# Reading the interface between a nanobody and EntH

The surface covered in this study belongs to EntH, a proofreading thioesterase from Gammaproteobacteria. It spans helices, strands and loops, and mixes charged side chains with nonpolar ones. The binder is a 112-residue nanobody. All structures and outcomes here are computed predictions, not laboratory measurements.

Target: MSKYWYGPMDLDRLNAVNDRDMISRLGMVYTDVTDDMIEARFEIDERTRQPFGLLHGGISCAVSESMGSVAANMCVDRDKFVCVGIELNASHLRGASSGSVRARCTPIRVGRSTHVWQTDLFDEQDRHLCVSRLTVAVVAAENR

Starting nanobody: EVQLVESGGGLVQAGGSLRLSCVASGIILYEHQIAWYRQPPGNERDWVATIFKSITAYADSVKGRFTVSRDNAKNTLYLQMNSLEPEDTATYYCWDKNTRIWGQGTLVTVSS

The predicted pose of the binder on its target:
């Protein structure tokens, strides 16, 4: 039993979130979930590279925003609340030119009105590519 | 036209193994996010596994027992099912997330 997730949590539920959206076009796939973590992977390829052949830092930010937002929304009753990202801070620690990237999203704080989620990106050798923090606001769902 | 055709289903004893195939036409499997689903008798379809390029993911109920793989030259997806249990009995489907096309399914029955 997780102290974070609202209801059951599994990869089927996570992989159903991204449908016909930017993240699904990037080919990100959720590959693991625990009581306090979600994990996804994506490839470094023509969709995710910057002009000089390295993983684009903006892709790392987009992945971080998506994962933190998804995680936050899995912590609330979606009939009553929606979680929206309000600030992302990211540090790009190392470049990568090929292979897959593993992104791991964990809670720093899950509060009633705000969350902070950290996402860490790694290459295939577990070298740290990016660390980020997403601040999320919990707001009432439309027509509460 | 996009088509996905599953095969390899059948009757197998508990503890046994079976390999399913999904042959695709009209798409290049490597470039699409493809999944296996299964529908137990009288139940909803459950996600089993996903493959996209080098990335794979598995439902907890099959992790360690099932392996998805792809033969790019034959444009064919495989699901290797080991240590089968009666609760694995279902019609198995392949599904292309990019086109939303399902295969027709292949029935797997696991007897005790």
């Amino acid at each position: 039993m997780s102290k974070y997730w609202y209801g059951p949590m599994d990869l089927d539920r996570l992989n159903a979130v991204n449908d016909r959206d930017m993240i699904s076009r990037l080919g990100m796939v959720y590959t693991d979930v625990t009581d306090d973590m979600i994990e996804a992977r994506f490839e470094i390829d023509e969709r995710t590279r910057q002009p000089f052949g390295l993983l684009h830092g903006g892709i790392s930010c987009a992945v971080s925003e998506s994962m933190g937002s998804v995680a936050a929304n899995m912590c609330v009753d979606r009939d009553k609340f929606v979680c929206v990202g309000i600030e992302l801070n990211a540090s790009h620690l190392r470049g990568a030119s090929s292979g897959s990237v593993r992104a791991r999203c964990t809670p720093i704080r899950v509060g009633r009105s705000t969350h902070v989620w950290q996402t860490d990106l790694f290459d295939e050798q577990d070298r740290h590519l990016c660390v980020s923090r997403l601040t999320v606001a919990v707001v009432a769902a439309e027509n509460r | 036209e996009v088509q996905l055709v599953e095969s390899g289903g059948g009757l197998v004893q508990a503890g046994g193994s079976l390999r399913l195939s999904c042959v695709a036409s009209g798409i290049i499997l490597y470039e699409h996010q493809i999944a296996w689903y299964r529908q137990p008798p009288g139940n909803e379809r459950d996600w089993v596994a996903t493959i996209f390029k080098s990335i794979t993911a598995y439902a907890d109920s099959v992790k360690g027992r099932f392996t998805v793989s792809r033969d790019n030259a034959k444009n064919t997806l495989y699901l290797q099912m080991n240590s089968l249990e009666p609760e694995d009995t279902a019609t198995y489907y392949c599904w292309d997330k990019n086109t939303r096309i399902w295969g027709q399914g292949t029935l797997v029955t696991v007897s005790s």

Numbering runs sequentially along each chain, not by an antibody scheme. Every substitution is in the binder, and each mutant is made from and compared with the working design, the best so far.

## 1. S54R

How does predicted affinity respond to S54R? It holds steady.

Binder S54, in CDR2, hydrogen-bonds to target E43 through both backbone and side chain. Arginine replaces these bonds with a salt bridge to the same glutamate, apparently an even trade. The working design keeps serine.

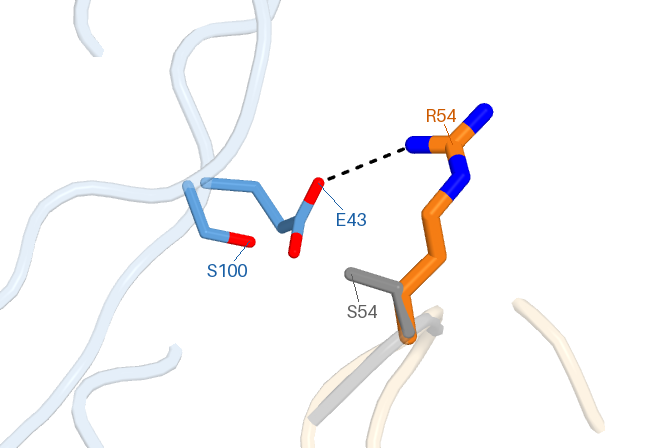
S54R near target E43 and S100, with the old side chain gray, the new one orange and target residues blue. Throughout, dashed lines are the polar contacts of just the one model drawn; the description keeps to bonds found in a majority of the models.

## 2. F52Y, I55Y, R100K

Is the F52Y, I55Y, R100K mutant predicted to be the better binder? No, it is predicted to be far worse.

In the working design, CDR2 residue F52 rests against target G27 and R47, and I55 against target V29, R41 and F42. R100, in CDR3, forms a salt bridge with target D19. The mutant cannot be placed reliably. Tyrosine may be too bulky at 55, but no single substitution can be blamed, and none is kept.

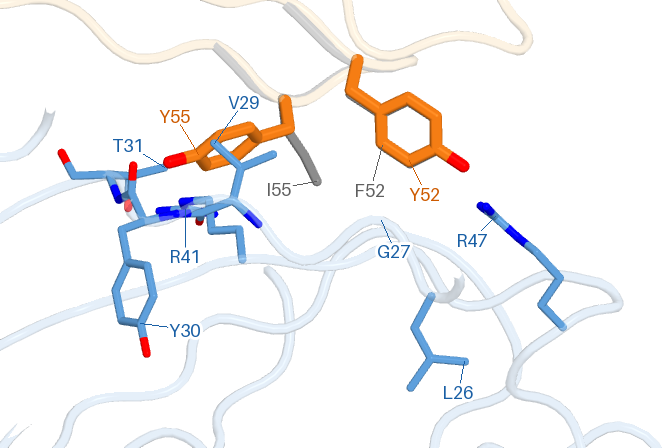
I55Y and F52Y laid onto the earlier pose, near target G27, V29, R41 and R47.

## 3. T56S, Y58R, R100Y

Are T56S, Y58R and R100Y together expected to enhance or reduce affinity? They are expected to do neither.

Binder positions 56 and 58 only graze target T31 and L11, respectively, before and after. Y100 still lies against target R20, giving up the D19 salt bridge but also removing a positive charge from beside R20. Elsewhere, binder K97 loses its hydrogen bonds to the backbone of target N15 and N18, while binder Q33 gains contacts with target S24 and G27, and binder W47 with target N15. Gains and losses seem to cancel, and the working design stands.

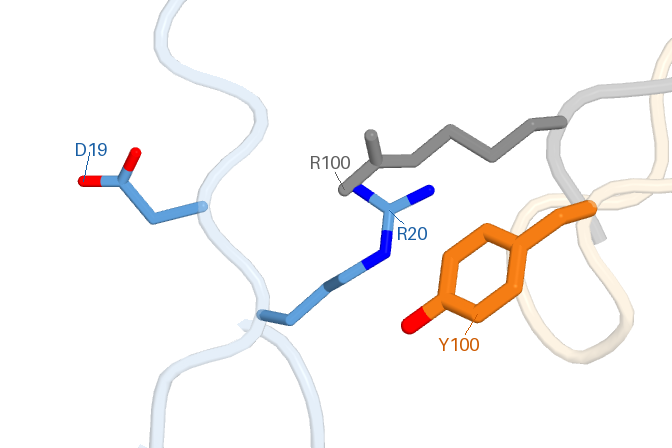
R100Y beside target D19 and R20.

## 4. A57W, Y58L, R100K

What happens to predicted affinity with A57W, Y58L and R100K? It falls sharply.

Binder A57 sits against target T31, where tryptophan would plausibly need more room than there is. Y58L alters a marginal contact, and R100K keeps the charge but changes the group offered to target D19. With no dependable pose, crowding remains a guess. All three are dropped.

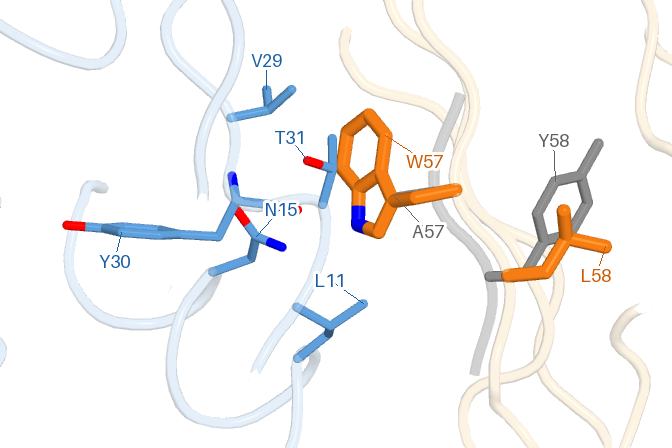
A57W and Y58L near target L11, N15, V29 and T31.

## 5. Y58R

Is Y58R alone predicted to give a better binder? No, the prediction is comparable.

Tyrosine and arginine both just brush target L11. That such different side chains fare alike suggests this CDR2 position contributes little. Y58 stays.

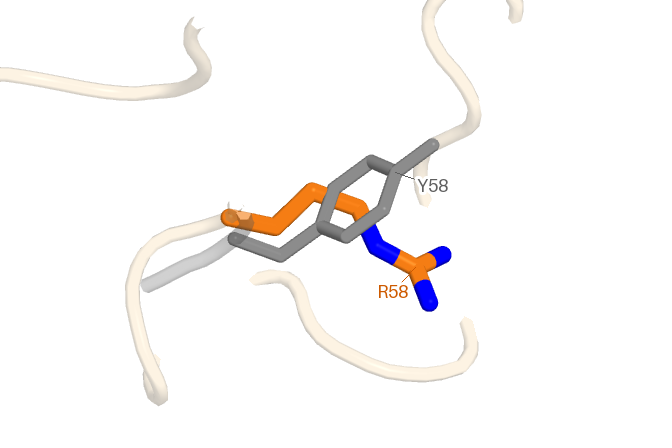
Y58R, with no target residue close enough to be drawn.

## 6. I55M, Y58D, R100I

Should I55M, Y58D and R100I be expected to enhance or reduce affinity? They are expected to reduce it greatly.

Methionine puts a flexible, unbranched chain where isoleucine meets target V29, R41 and F42. Aspartate adds negative charge at the interface's edge, and I100 cannot pair with target D19. Any of these could matter, and no convincing complex emerges to distinguish them. The mutant is set aside.

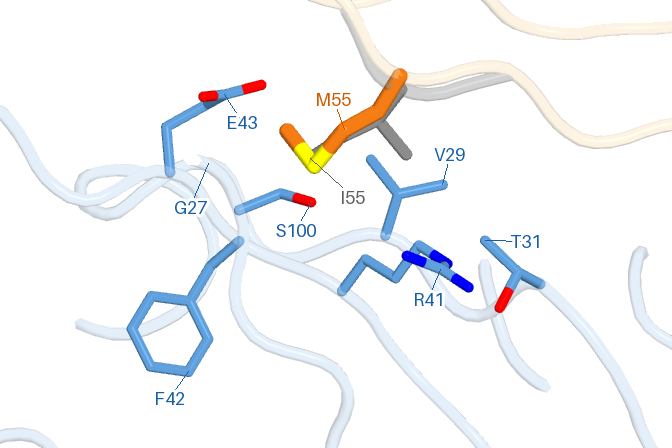
I55M laid onto the earlier pose, near target V29, R41, F42 and E43.

## 7. K53D, A57N, R100E

How do K53D, A57N and R100E change predicted affinity? It drops steeply.

Binder K53, in CDR2, lies along target E43 and forms a salt bridge with target D45, though it is also near the positive R47. Reversing the charges at 53 and 100 would set acids against target D45 and D19, while A57N enlarges the side chain at target T31. Repulsion is a reasonable inference, but the pose is uncertain and the causes are entangled. Nothing carries forward.

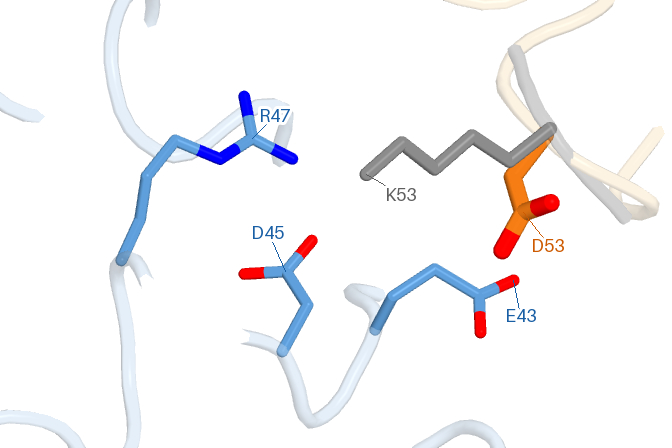
K53D laid onto the earlier pose, near target E43, D45 and R47.

## 8. S54D

Is the S54D mutant predicted to bind better? No, it is predicted to bind far worse.

Serine's hydroxyl can donate a hydrogen bond to target E43, whereas a charged aspartate cannot and would repel it. The mutant finds no reliable pose. Since arginine is tolerated here, charge is a likelier problem than size. Serine remains.

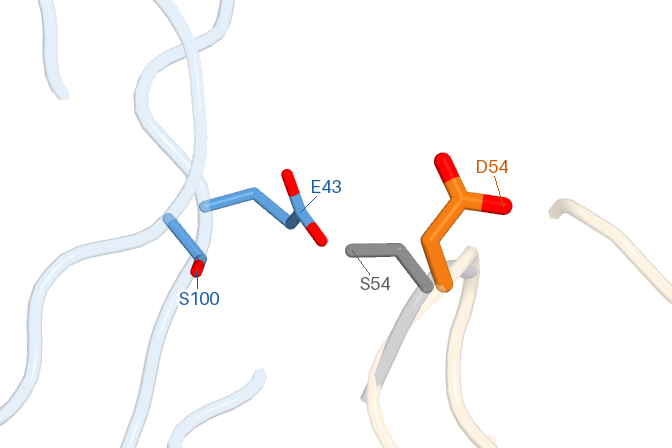
S54D laid onto the earlier pose, near target E43 and S100.

## 9. I55V

Is I55V expected to enhance or reduce affinity? It is expected to reduce it severely.

Valine is just one carbon smaller, yet the complex can no longer be modelled with confidence. Isoleucine probably fills the space against target V29, R41 and F42 closely. This agrees with the poor predictions for the mutants carrying tyrosine or methionine here, although those have other changes too. I55 is retained.

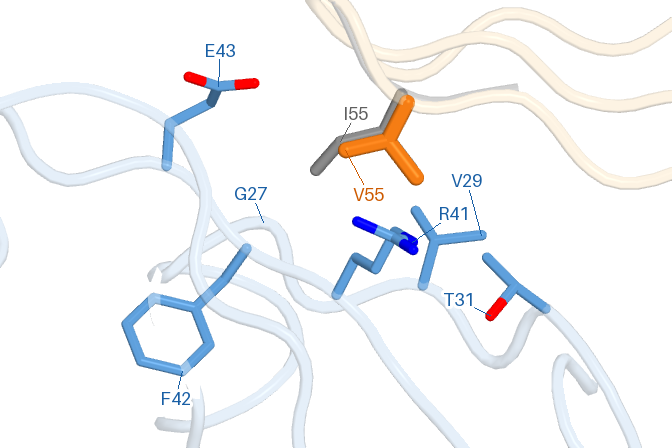
I55V among target V29, R41, F42 and E43.

## 10. F52Y

What does F52Y alone do to predicted affinity? It raises it.

Phenylalanine lies against target G27 and R47. Tyrosine keeps the G27 contact, reaches target V29 and hydrogen-bonds to R47. The added hydroxyl seems to supply a polar partner while preserving the ring's fit, so F52Y alone is unlikely to explain mutant 2. This becomes the working design.

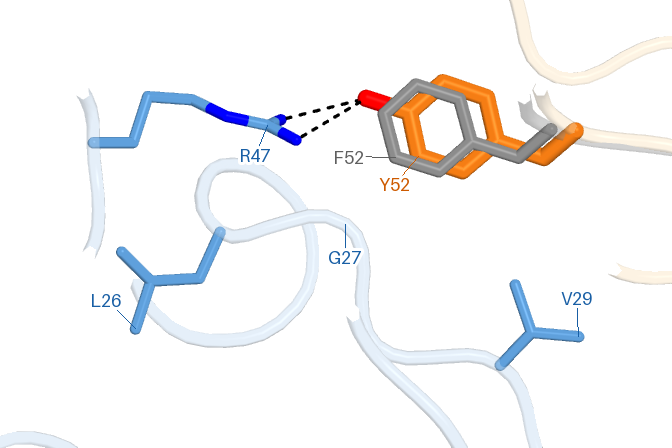
F52Y near target L26, G27, V29 and R47.

## 11. I34M, Y52P, S54R

Is the I34M, Y52P, S54R mutant predicted to be the better binder? No, it is predicted to be much worse.

Binder I34, in CDR1, has no lasting target contact, and S54R is neutral in the starting design. Suspicion falls on proline, which removes the ring and hydroxyl facing target G27 and R47 and may distort CDR2. Without a trustworthy pose or a single mutant, that is unconfirmed. The working design is unchanged.

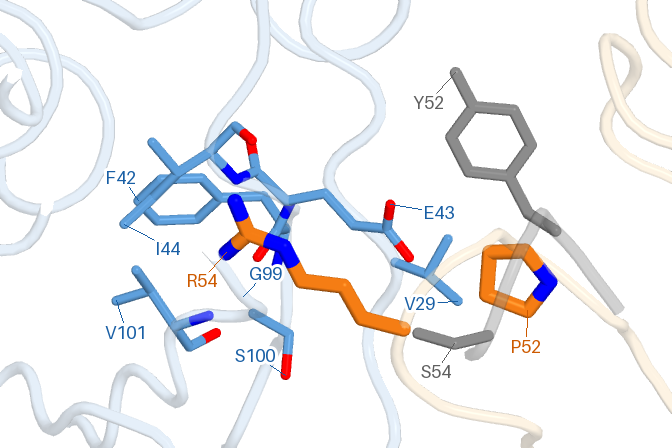
S54R and Y52P laid onto the earlier pose, near target V29, F42, E43 and S100.

## 12. Y30Q, K53Q, R100I

Are Y30Q, K53Q and R100I expected to enhance or reduce affinity? A large reduction is expected.

Binder Y30, in CDR1, only skims target E43. The other substitutions remove the positive charges that pair with target D45 and D19. Losing both pairings may be too much, but the mutant has no settled placement in which to check this. It is discarded.

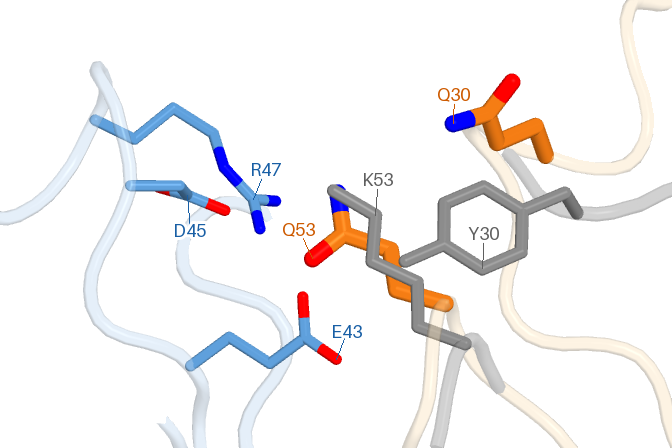
K53Q and Y30Q near target E43, D45 and R47.

## 13. Y30K, Y52S, K53R

How does predicted affinity change with Y30K, Y52S and K53R? It falls.

Binder K30 makes no steady target contact. S52 touches target G27 and hydrogen-bonds to its backbone, but loses tyrosine's contacts with target V29 and R47. R53 keeps the salt bridge to target D45 and adds one to E46, while lying against the like-charged R47. Binder Q33, T50 and I55 also gain contacts. The additions may fail to replace the aromatic ring, though its loss is not isolated. None of the substitutions is adopted.

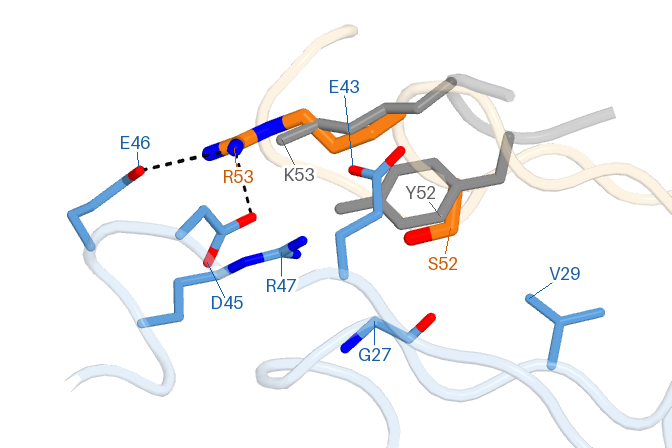
K53R and Y52S near target G27, V29, D45, E46 and R47.

## 14. I34M, T56V, N98D

Is the I34M, T56V, N98D mutant predicted to be the better binder? Yes, it is predicted to be better.

Binder position 34 still has no steady target contact, and 56 still grazes target T31. In CDR3, N98 has no regular partner, whereas D98 forms a salt bridge with target R47 and a backbone hydrogen bond with target R25.

The pose shifts. Binder E31 gains a backbone hydrogen bond to target R47, and binder Q33 engages target S24 and G27. Binder K53 is no longer close to R47, while Y52 loses target V29 and K97 its bond to target N15. This mutant cannot apportion the credit, and all three substitutions enter the working design.

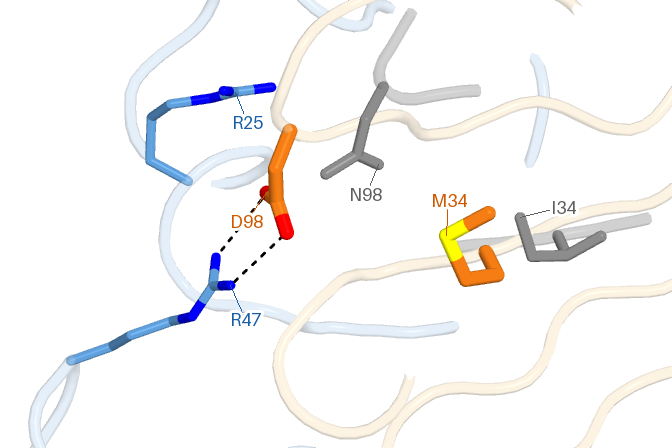
N98D and I34M, with target R25 and R47.

## 15. D98A

Is D98A expected to enhance or reduce affinity? It is expected to reduce it.

Alanine loses the links to target R47 and R25, making a backbone hydrogen bond to target R20 instead. The pose shifts again: binder E31 and Q33 lose their new contacts, and K53 returns close to target R47. Binder Y37 reaches target D12 and Y52 regains target V29, evidently without making up the loss. This single change suggests that aspartate helps hold the favored pose, so D98 stays.

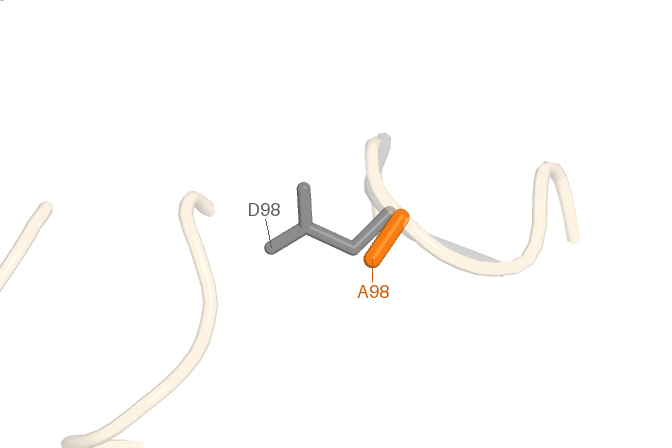
D98A, with the old binder laid onto the new pose and no target residue close enough to be drawn.

## What this target wants from a binder

The best design is mutant 14, carrying I34M, F52Y, T56V and N98D. It is predicted to bind far better than the starting nanobody, with a confidently modelled interface.

Final nanobody: EVQLVESGGGLVQAGGSLRLSCVASGIILYEHQMAWYRQPPGNERDWVATIYKSIVAYADSVKGRFTVSRDNAKNTLYLQMNSLEPEDTATYYCWDKDTRIWGQGTLVTVSS

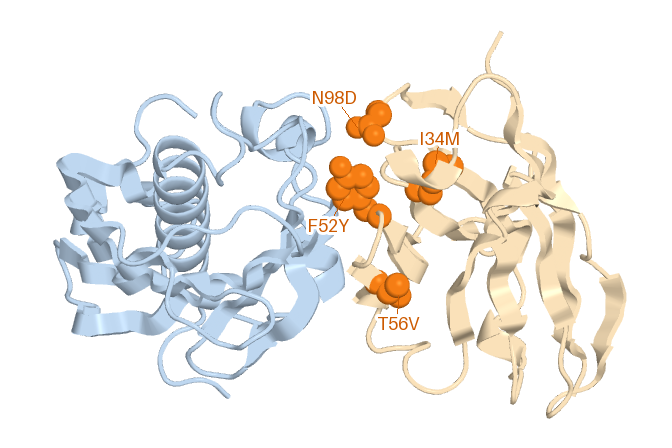
The final complex, with the target pale blue, the binder pale orange and side chains that differ from the start as orange spheres.

The predictions favor giving target R47 polar partners: tyrosine at binder position 52, which in the final pose also hydrogen-bonds to target D45, and aspartate at 98. They favor isoleucine at 55, against target V29, R41 and F42, and a hydrogen-bond donor at 54 facing target E43.

Less firmly, since these positions change only alongside others, they favor a positive residue at 53 for target D45 and a small one at 57 against target T31. Binder R100 pairs with target D19, although one mutant tolerates tyrosine there. Binder W47, never varied, covers target L11, D12 and N15, while 56 and 58 appear to have some latitude.

The predictions argue most clearly against an acid at 54, even a modest trim at 55, and removing the carboxylate at 98. Charge reversals at 53 and 100 and loss of the ring at 52 also look unfavorable, though the evidence comes only from combined substitutions.